Mutating a nanobody against a PqqD family protein

The surface covered by this nanobody is a stretch of beta strands, rich in aromatic and aliphatic side chains, with a helix alongside. It belongs to a PqqD family protein from an Alphaproteobacteria bacterium.

Target sequence: MALLRRNPDMTVTTLEDGTFVVDPSTQAIFYLDTLAGGVWTALAEPMSAADLEALLLDAFPDRPRDTIIADLTALLRSMTERGLLLTSSD

Starting nanobody: EVQLQASGGGFVQPGGSLRLSCAASGSTSGDFFVGWFRQAPGKEREFVSAIRWRGGGTSYYADSVKGRFTISRDNSKNTVYLQMNSLRAEDTATYYCAPIEINGAGGLNGYWGQGTQVTVSS

A model of the two together, with the target as the first chain:
Amino acid sequence: MALLRRNPDMTVTTLEDGTFVVDPSTQAIFYLDTLAGGVWTALAEPMSAADLEALLLDAFPDRPRDTIIADLTALLRSMTERGLLLTSSD
Amino acid sequence: EVQLQASGGGFVQPGGSLRLSCAASGSTSGDFFVGWFRQAPGKEREFVSAIRWRGGGTSYYADSVKGRFTISRDNSKNTVYLQMNSLRAEDTATYYCAPIEINGAGGLNGYWGQGTQVTVSS
Repeated sequence: MALLRRNPDMTVTTLEDGTFVVDPSTQAIFYLDTLAGGVWTALAEPMSAADLEALLLDAFPDRPRDTIIADLTALLRSMTERGLLLTSSD
Repeated sequence: EVQLQASGGGFVQPGGSLRLSCAASGSTSGDFFVGWFRQAPGKEREFVSAIRWRGGGTSYYADSVKGRFTISRDNSKNTVYLQMNSLRAEDTATYYCAPIEINGAGGLNGYWGQGTQVTVSS
């Protein structure tokens, strides 16, 4: 079962309702919207994708479940591909 | 790729005003934020303000500049502006504008460019 985690090399600035992340190795700058920010916050400790999904479904009860699941699937792929998240075997 | 170039820096007295410009060229049809960052000598680069390039222009400000700085855009001129009022000595820095990729959706280069110097001094 693979665990997801924050890339620890990222520099983070959290403002009121927005999170901005800088990759110092590429100088890429990312804005994390509400769902992506929730993912980032939840991954203060490594989590499986399944556990993360369950957590976010509880955290956003006002959003349709199908929307959260679809958006999360795409989001985790993008964040991992861009190096914001890392995977580890456990 | 979108290219961003900052300009409009200068010397100003405390309490004064300046307007910085960030001109966009290249691929300007995408969805991204344009962000202003600043770096004083010997300090880390810090976030100043950002505005979303598309839609209603969602904006963010660092606490240190709220109420004094206003970010805006004019998409007909492919330009983002940072109006800086009530300037203080601690606002002295090189100011950079850079594209901000949303959620890692891909395609943006975080190149910062040369920046523009703002000096606030008596």

All structures and binding effects here came from prediction, not experiment. Numbering is sequential along each chain, not Kabat or IMGT. Residues belong to the nanobody unless labelled as the target's. Each mutant was built on, and compared with, the best design so far, called the incumbent.

1. Ile102Val, in CDR3, was predicted to be deleterious. Both side chains rested against target Tyr31, but framework Phe47 lost contact with target Phe20. The smaller valine may have supported the packing around these aromatic rings less well.

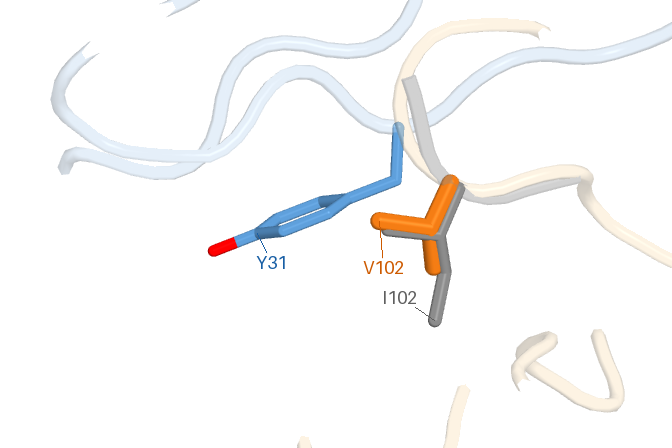
Ile102Val beside target Tyr31, with the old side chain gray, the new one orange and target residues blue. Each close-up shows one of several predicted models, with close polar atoms joined by dashes; the discussion ignores those that don't recur across predictions.

2. Asn103Ser made the nanobody far less likely to bind, by the model. Serine kept the backbone hydrogen bonding with target Tyr31 and a hydrogen bond to target Asp33. It lost asparagine's bond to that aspartate's backbone and its packing against target Asp33 and Leu75, probably because it was too short.

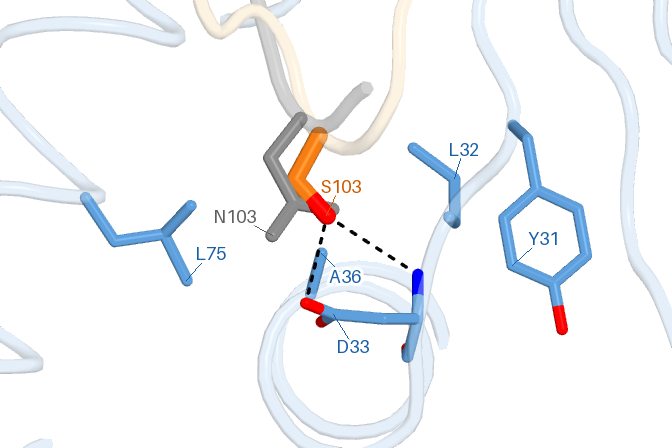
Asn103Ser with target Tyr31, Asp33 and Leu75.

3. Ile100Val, also in CDR3, was predicted to be beneficial and became the incumbent. Valine touched the same target residues, Phe20, Ile29, Phe30 and Tyr31, while framework Tyr60 gained a hydrogen bond to the backbone of target Asp17. One methyl group fewer may have eased the fit on this hydrophobic patch.

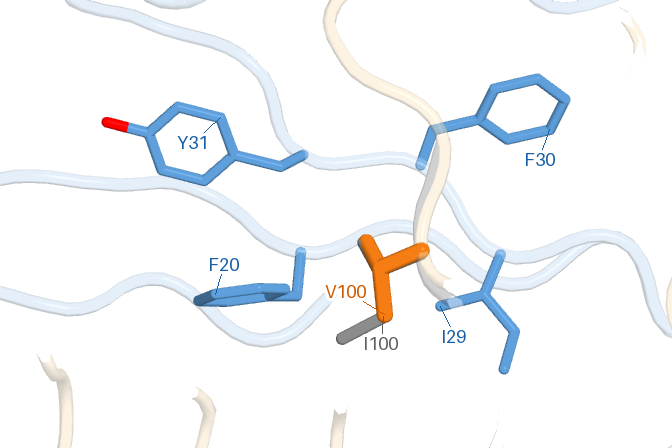
Ile100Val among target Phe20, Ile29, Phe30 and Tyr31.

4. Phe33Leu in CDR1, with Ile102Leu and Gly110Asn in CDR3, was predicted to be harmful. Both leucines kept contact with target Tyr31, Leu33 also reached target Phe20, and Asn110 met target Ala28. However, hydrogen bonds from Tyr60 to target Asp17 and from Leu108's backbone to target Arg82 disappeared. This mutant could not separate the mutations' effects.

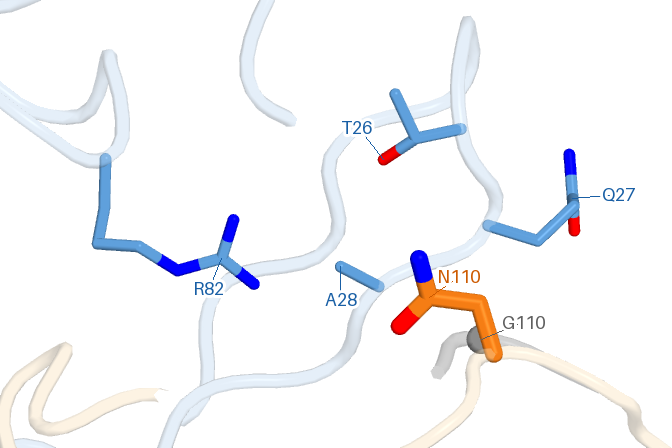
Gly110Asn with target Thr26, Gln27, Ala28 and Arg82.

5. Phe33Ile, Glu101Asp and Gly110Ser together were predicted to be neutral, so the incumbent stayed. Ile33 still contacted target Tyr31, Asp101 kept the salt bridge to target Arg82, and Ser110 only grazed the surface. Asn103's backbone gained a hydrogen bond to target Ser78, while Ile102 left target Tyr31 and Tyr60 lost its bond to target Asp17. Gains and losses may have cancelled.

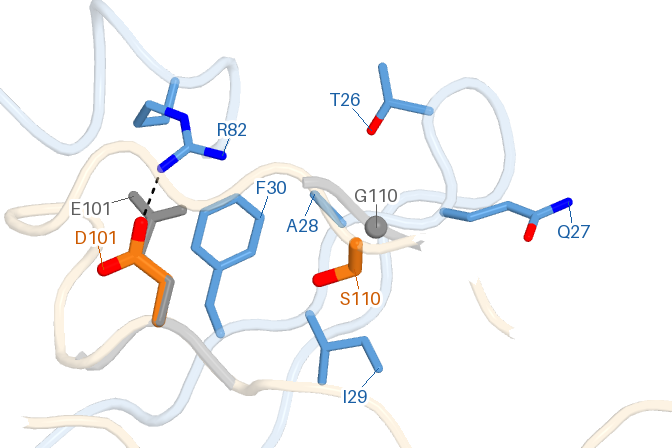
Glu101Asp and Gly110Ser with target Gln27, Ala28, Phe30 and Arg82.

6. Gly104Leu, in CDR3, was predicted to be harmless but no improvement, and was not kept. Where glycine had made little contact, leucine nestled against target Phe30, Ser78, Met79, Arg82 and Leu84. That burial was perhaps offset by Asn103 leaving target Leu75 and Leu108 losing its bond to target Arg82.

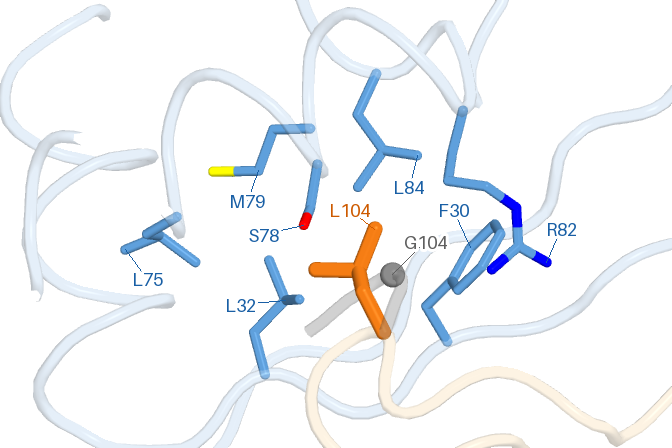
Gly104Leu against target Phe30, Ser78, Met79, Arg82 and Leu84.

7. With Gly110Gln, the model rated binding less likely. Glutamine lay against target Gln27 and Ala28, which glycine had only skimmed. The contacts did not explain the decline.

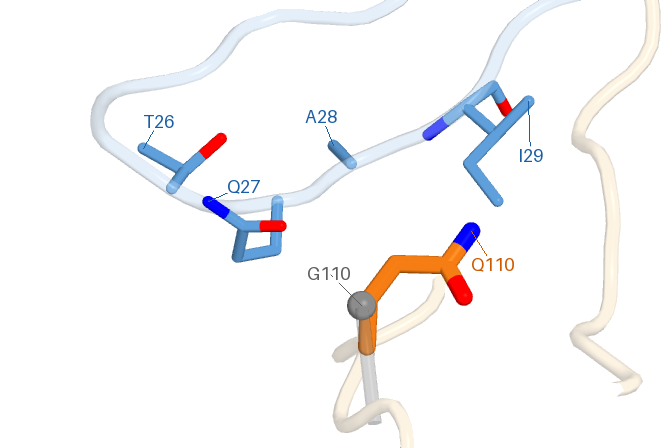
Gly110Gln near target Gln27 and Ala28.

8. Gly110Asn alone was predicted to be neutral and was not adopted. The shorter amide leaned on target Ala28, while Leu108's hydrogen bond to target Arg82 vanished. The position evidently tolerated a side chain, and this mutation was probably not the main problem in mutant 4.

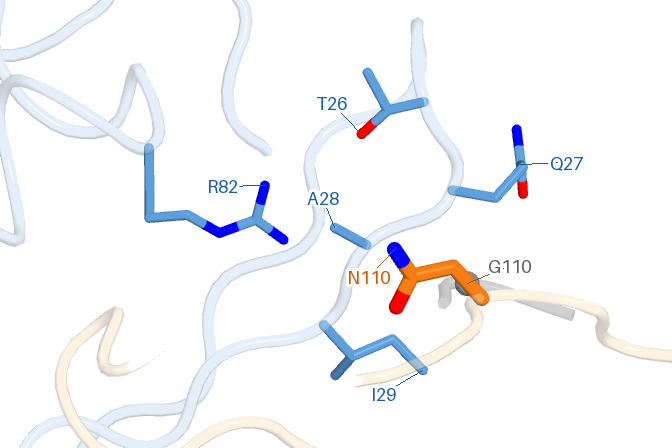
Gly110Asn with target Gln27, Ala28 and Arg82.

9. Combining Ala98Asn, Pro99Glu and Gly110Gln was predicted to be strongly deleterious. Asn98 lost alanine's slight contact with target Ile29, Glu99 stayed marginal, and Gln110 touched target Ala28. Since Gly110Gln alone had cost less, the mutations at the base of CDR3 probably added to the damage, perhaps by reshaping the loop.

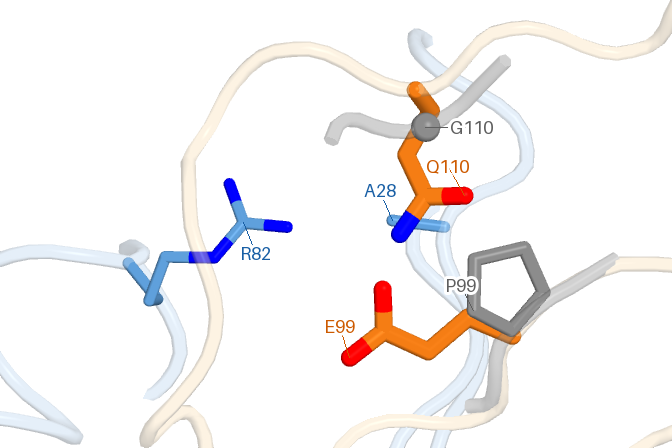
Gly110Gln and Pro99Glu with target Ala28 and Arg82, the old nanobody laid onto the new pose.

10. Ile102Leu by itself was predicted to be very harmful. Leucine still met target Tyr31, though Tyr60 lost its bond to target Asp17, a small change for so large a drop. With valine also unfavorable, isoleucine's particular size and branching seemed to matter, although mutant 4 had carried this leucine at less cost.

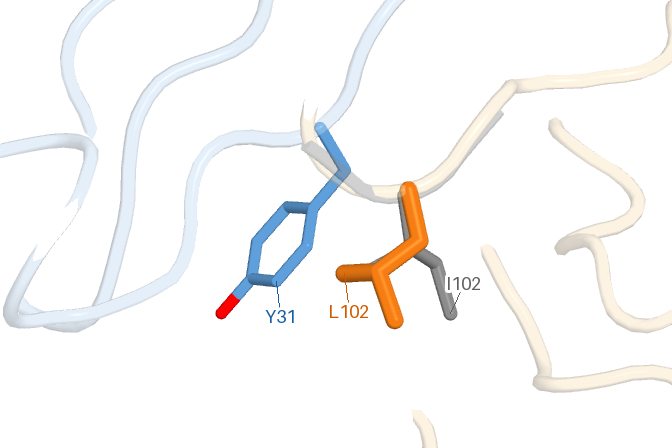
Ile102Leu beside target Tyr31.

11. The mutant carrying Ala98Ser, Gly104Glu and Leu108Gln was much less likely to bind, by the model. It could not be placed reliably on the target, so its contacts were unknown. A carboxylate near target Phe30 and Met79, where leucine had fitted, might have been costly to bury, but no mutation was isolated.

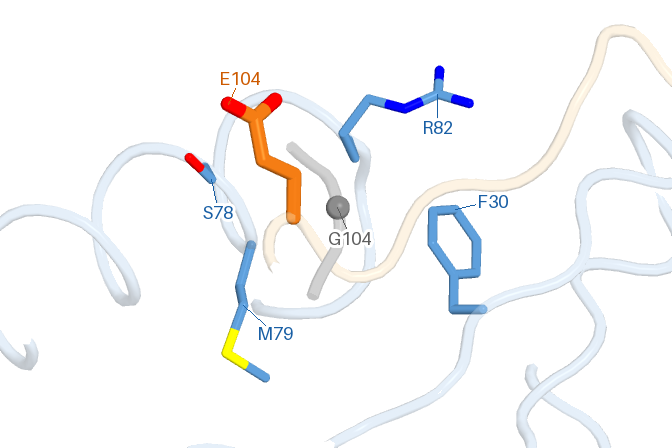
Gly104Glu near target Phe30, Ser78, Met79 and Arg82, the mutant laid onto the earlier design's pose.

12. Ala105Pro, in CDR3, was predicted to be severely deleterious. Alanine had only brushed target Ser78, yet the mutant yielded no trustworthy complex. Proline restricts the backbone and lacks an amide hydrogen, so it may have disrupted the loop's shape beside the helix.

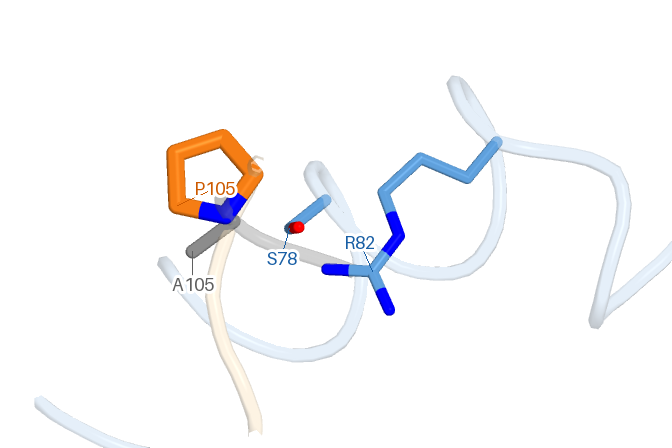
Ala105Pro near target Ser78 and Arg82.

13. Pro99Ser, Gly107Thr and Gly110Ala were jointly predicted to be harmful. Ala110 gained contact with target Gln27, while positions 99 and 107 remained barely in reach of target Ile29 and Arg82, respectively. Replacing a proline and glycines may have altered CDR3's preferred conformation.

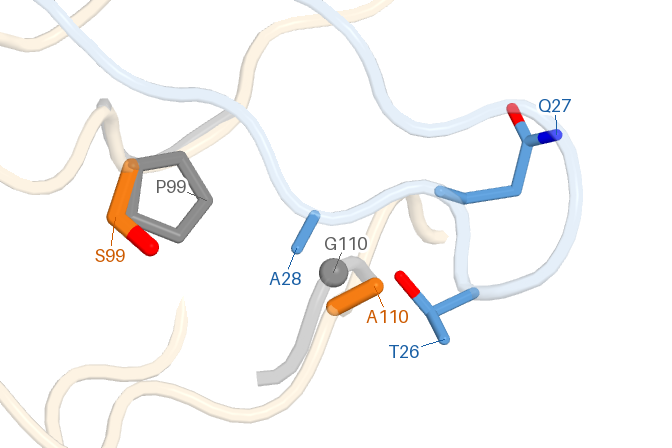
Gly110Ala and Pro99Ser with target Thr26, Gln27 and Ala28.

14. Phe33Met lowered the likelihood of binding, by the model. Methionine kept contact with target Tyr31 and added target Phe20, but Tyr60's bond to target Asp17 went. In this background, the extra reach apparently did not pay for trading a rigid ring for a flexible chain.

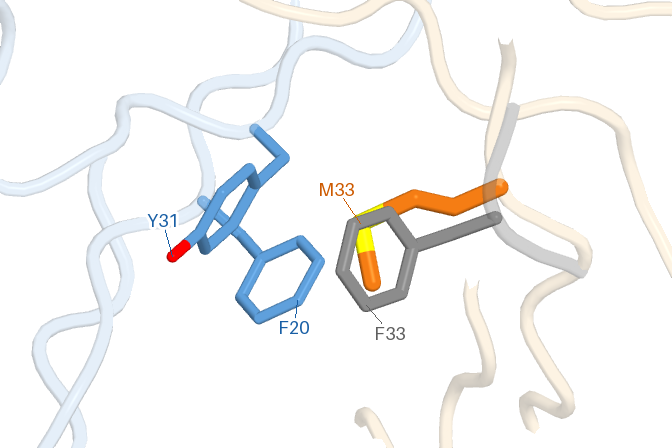
Phe33Met with target Phe20 and Tyr31.

15. Glu101Asp alone was predicted to be helpful and joined Val100 in the incumbent. Aspartate retained the backbone hydrogen bonds to target Ile29 and Tyr31, the packing on target Phe30 and the salt bridge to target Arg82, though it no longer packed against that arginine. Asn103's backbone gained a bond to target Ser78, suggesting that the shorter acid let the loop settle against the helix. Its companions in mutant 5 may have masked this benefit.

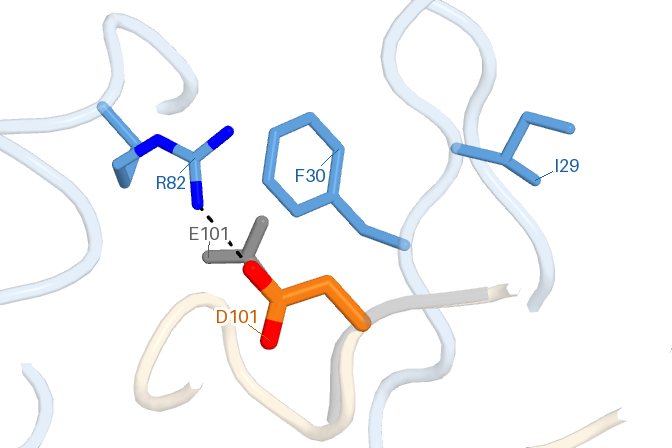
Glu101Asp with target Ile29, Phe30 and Arg82.

16. Phe33Met, Gly104Leu and Ala105Ser together were predicted to be beneficial, and all were carried forward. Met33 spanned target Phe20 and Tyr31, Leu104 packed against target Phe30, Ser78 and Arg82, and Ser105's backbone formed a new hydrogen bond to that arginine. Asp101's salt bridge was lost, as were Tyr60's bond to target Asp17 and its contact with target Gly18. Phe33Met and Gly104Leu had not helped singly, so the gain could have come from Ser105, the combination or the Asp101 background.

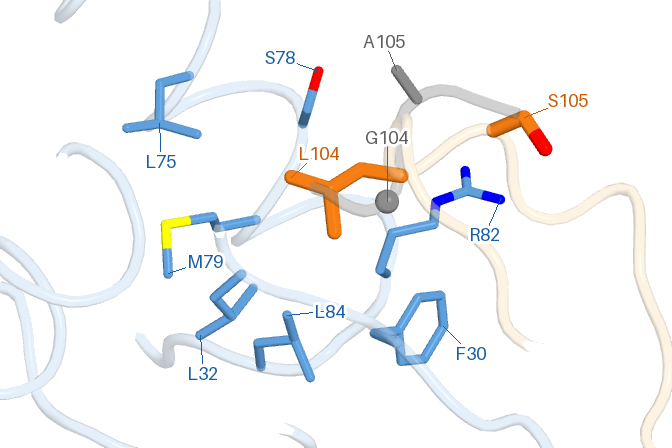
Gly104Leu and Ala105Ser with target Phe30, Ser78, Met79 and Arg82.

17. Thr28Ile and Gly30Ser in CDR1, plus Gly110Pro, were predicted to be neutral, leaving the incumbent in place. Neither CDR1 position made lasting contact with the target, before or after. Proline settled against target Gln27 and Ala28 without evident benefit.

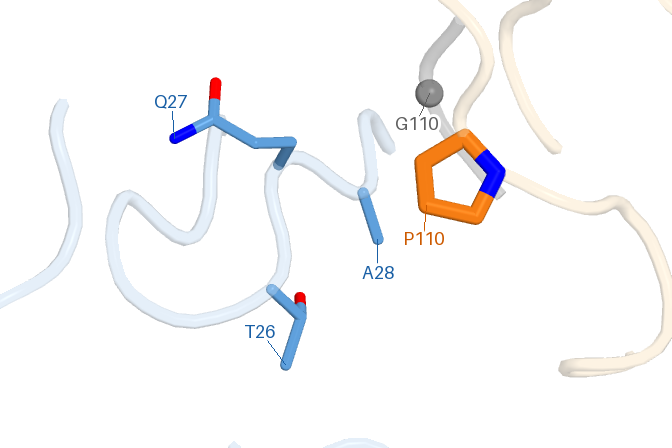
Gly110Pro near target Thr26, Gln27 and Ala28.

The best design was mutant 16, carrying Phe33Met, Ile100Val, Glu101Asp, Gly104Leu and Ala105Ser. Its interface was modelled with confidence, and it was predicted to be far more likely to bind than the starting nanobody.

Final nanobody: EVQLQASGGGFVQPGGSLRLSCAASGSTSGDFMVGWFRQAPGKEREFVSAIRWRGGGTSYYADSVKGRFTISRDNSKNTVYLQMNSLRAEDTATYYCAPVDINLSGGLNGYWGQGTQVTVSS

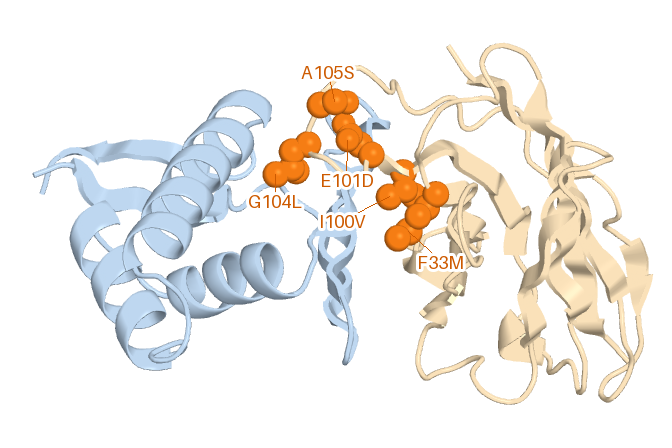
The final complex, with the target pale blue, the nanobody pale orange and side chains that differ from the start as orange spheres.

The predictions favored a CDR3 that pairs its backbone with target Ile29 and Tyr31 through position 101, preferably an aspartate, flanked by a compact valine at 100 and isoleucine at 102. Around that core, framework Phe37, Phe47, Tyr60 and Trp112 covered the target's strands, with Arg45 and Trp112 hydrogen bonding to target Gln27, though none of these was varied. Asparagine was much preferred to serine at 103, even if it was not among the final model's main contacts. Leu104 and Ser105 against the helix, with Met33 over target Phe20 and Tyr31, were favored as a set, and made do without the salt bridge to target Arg82.

The predictions argued against leucine or valine at 102, proline at 105 and glutamine at 110, and less directly against polar replacements at 98, 99 and 104. Added contact alone was a poor guide, since no mutant with a side chain at 110 improved on its incumbent.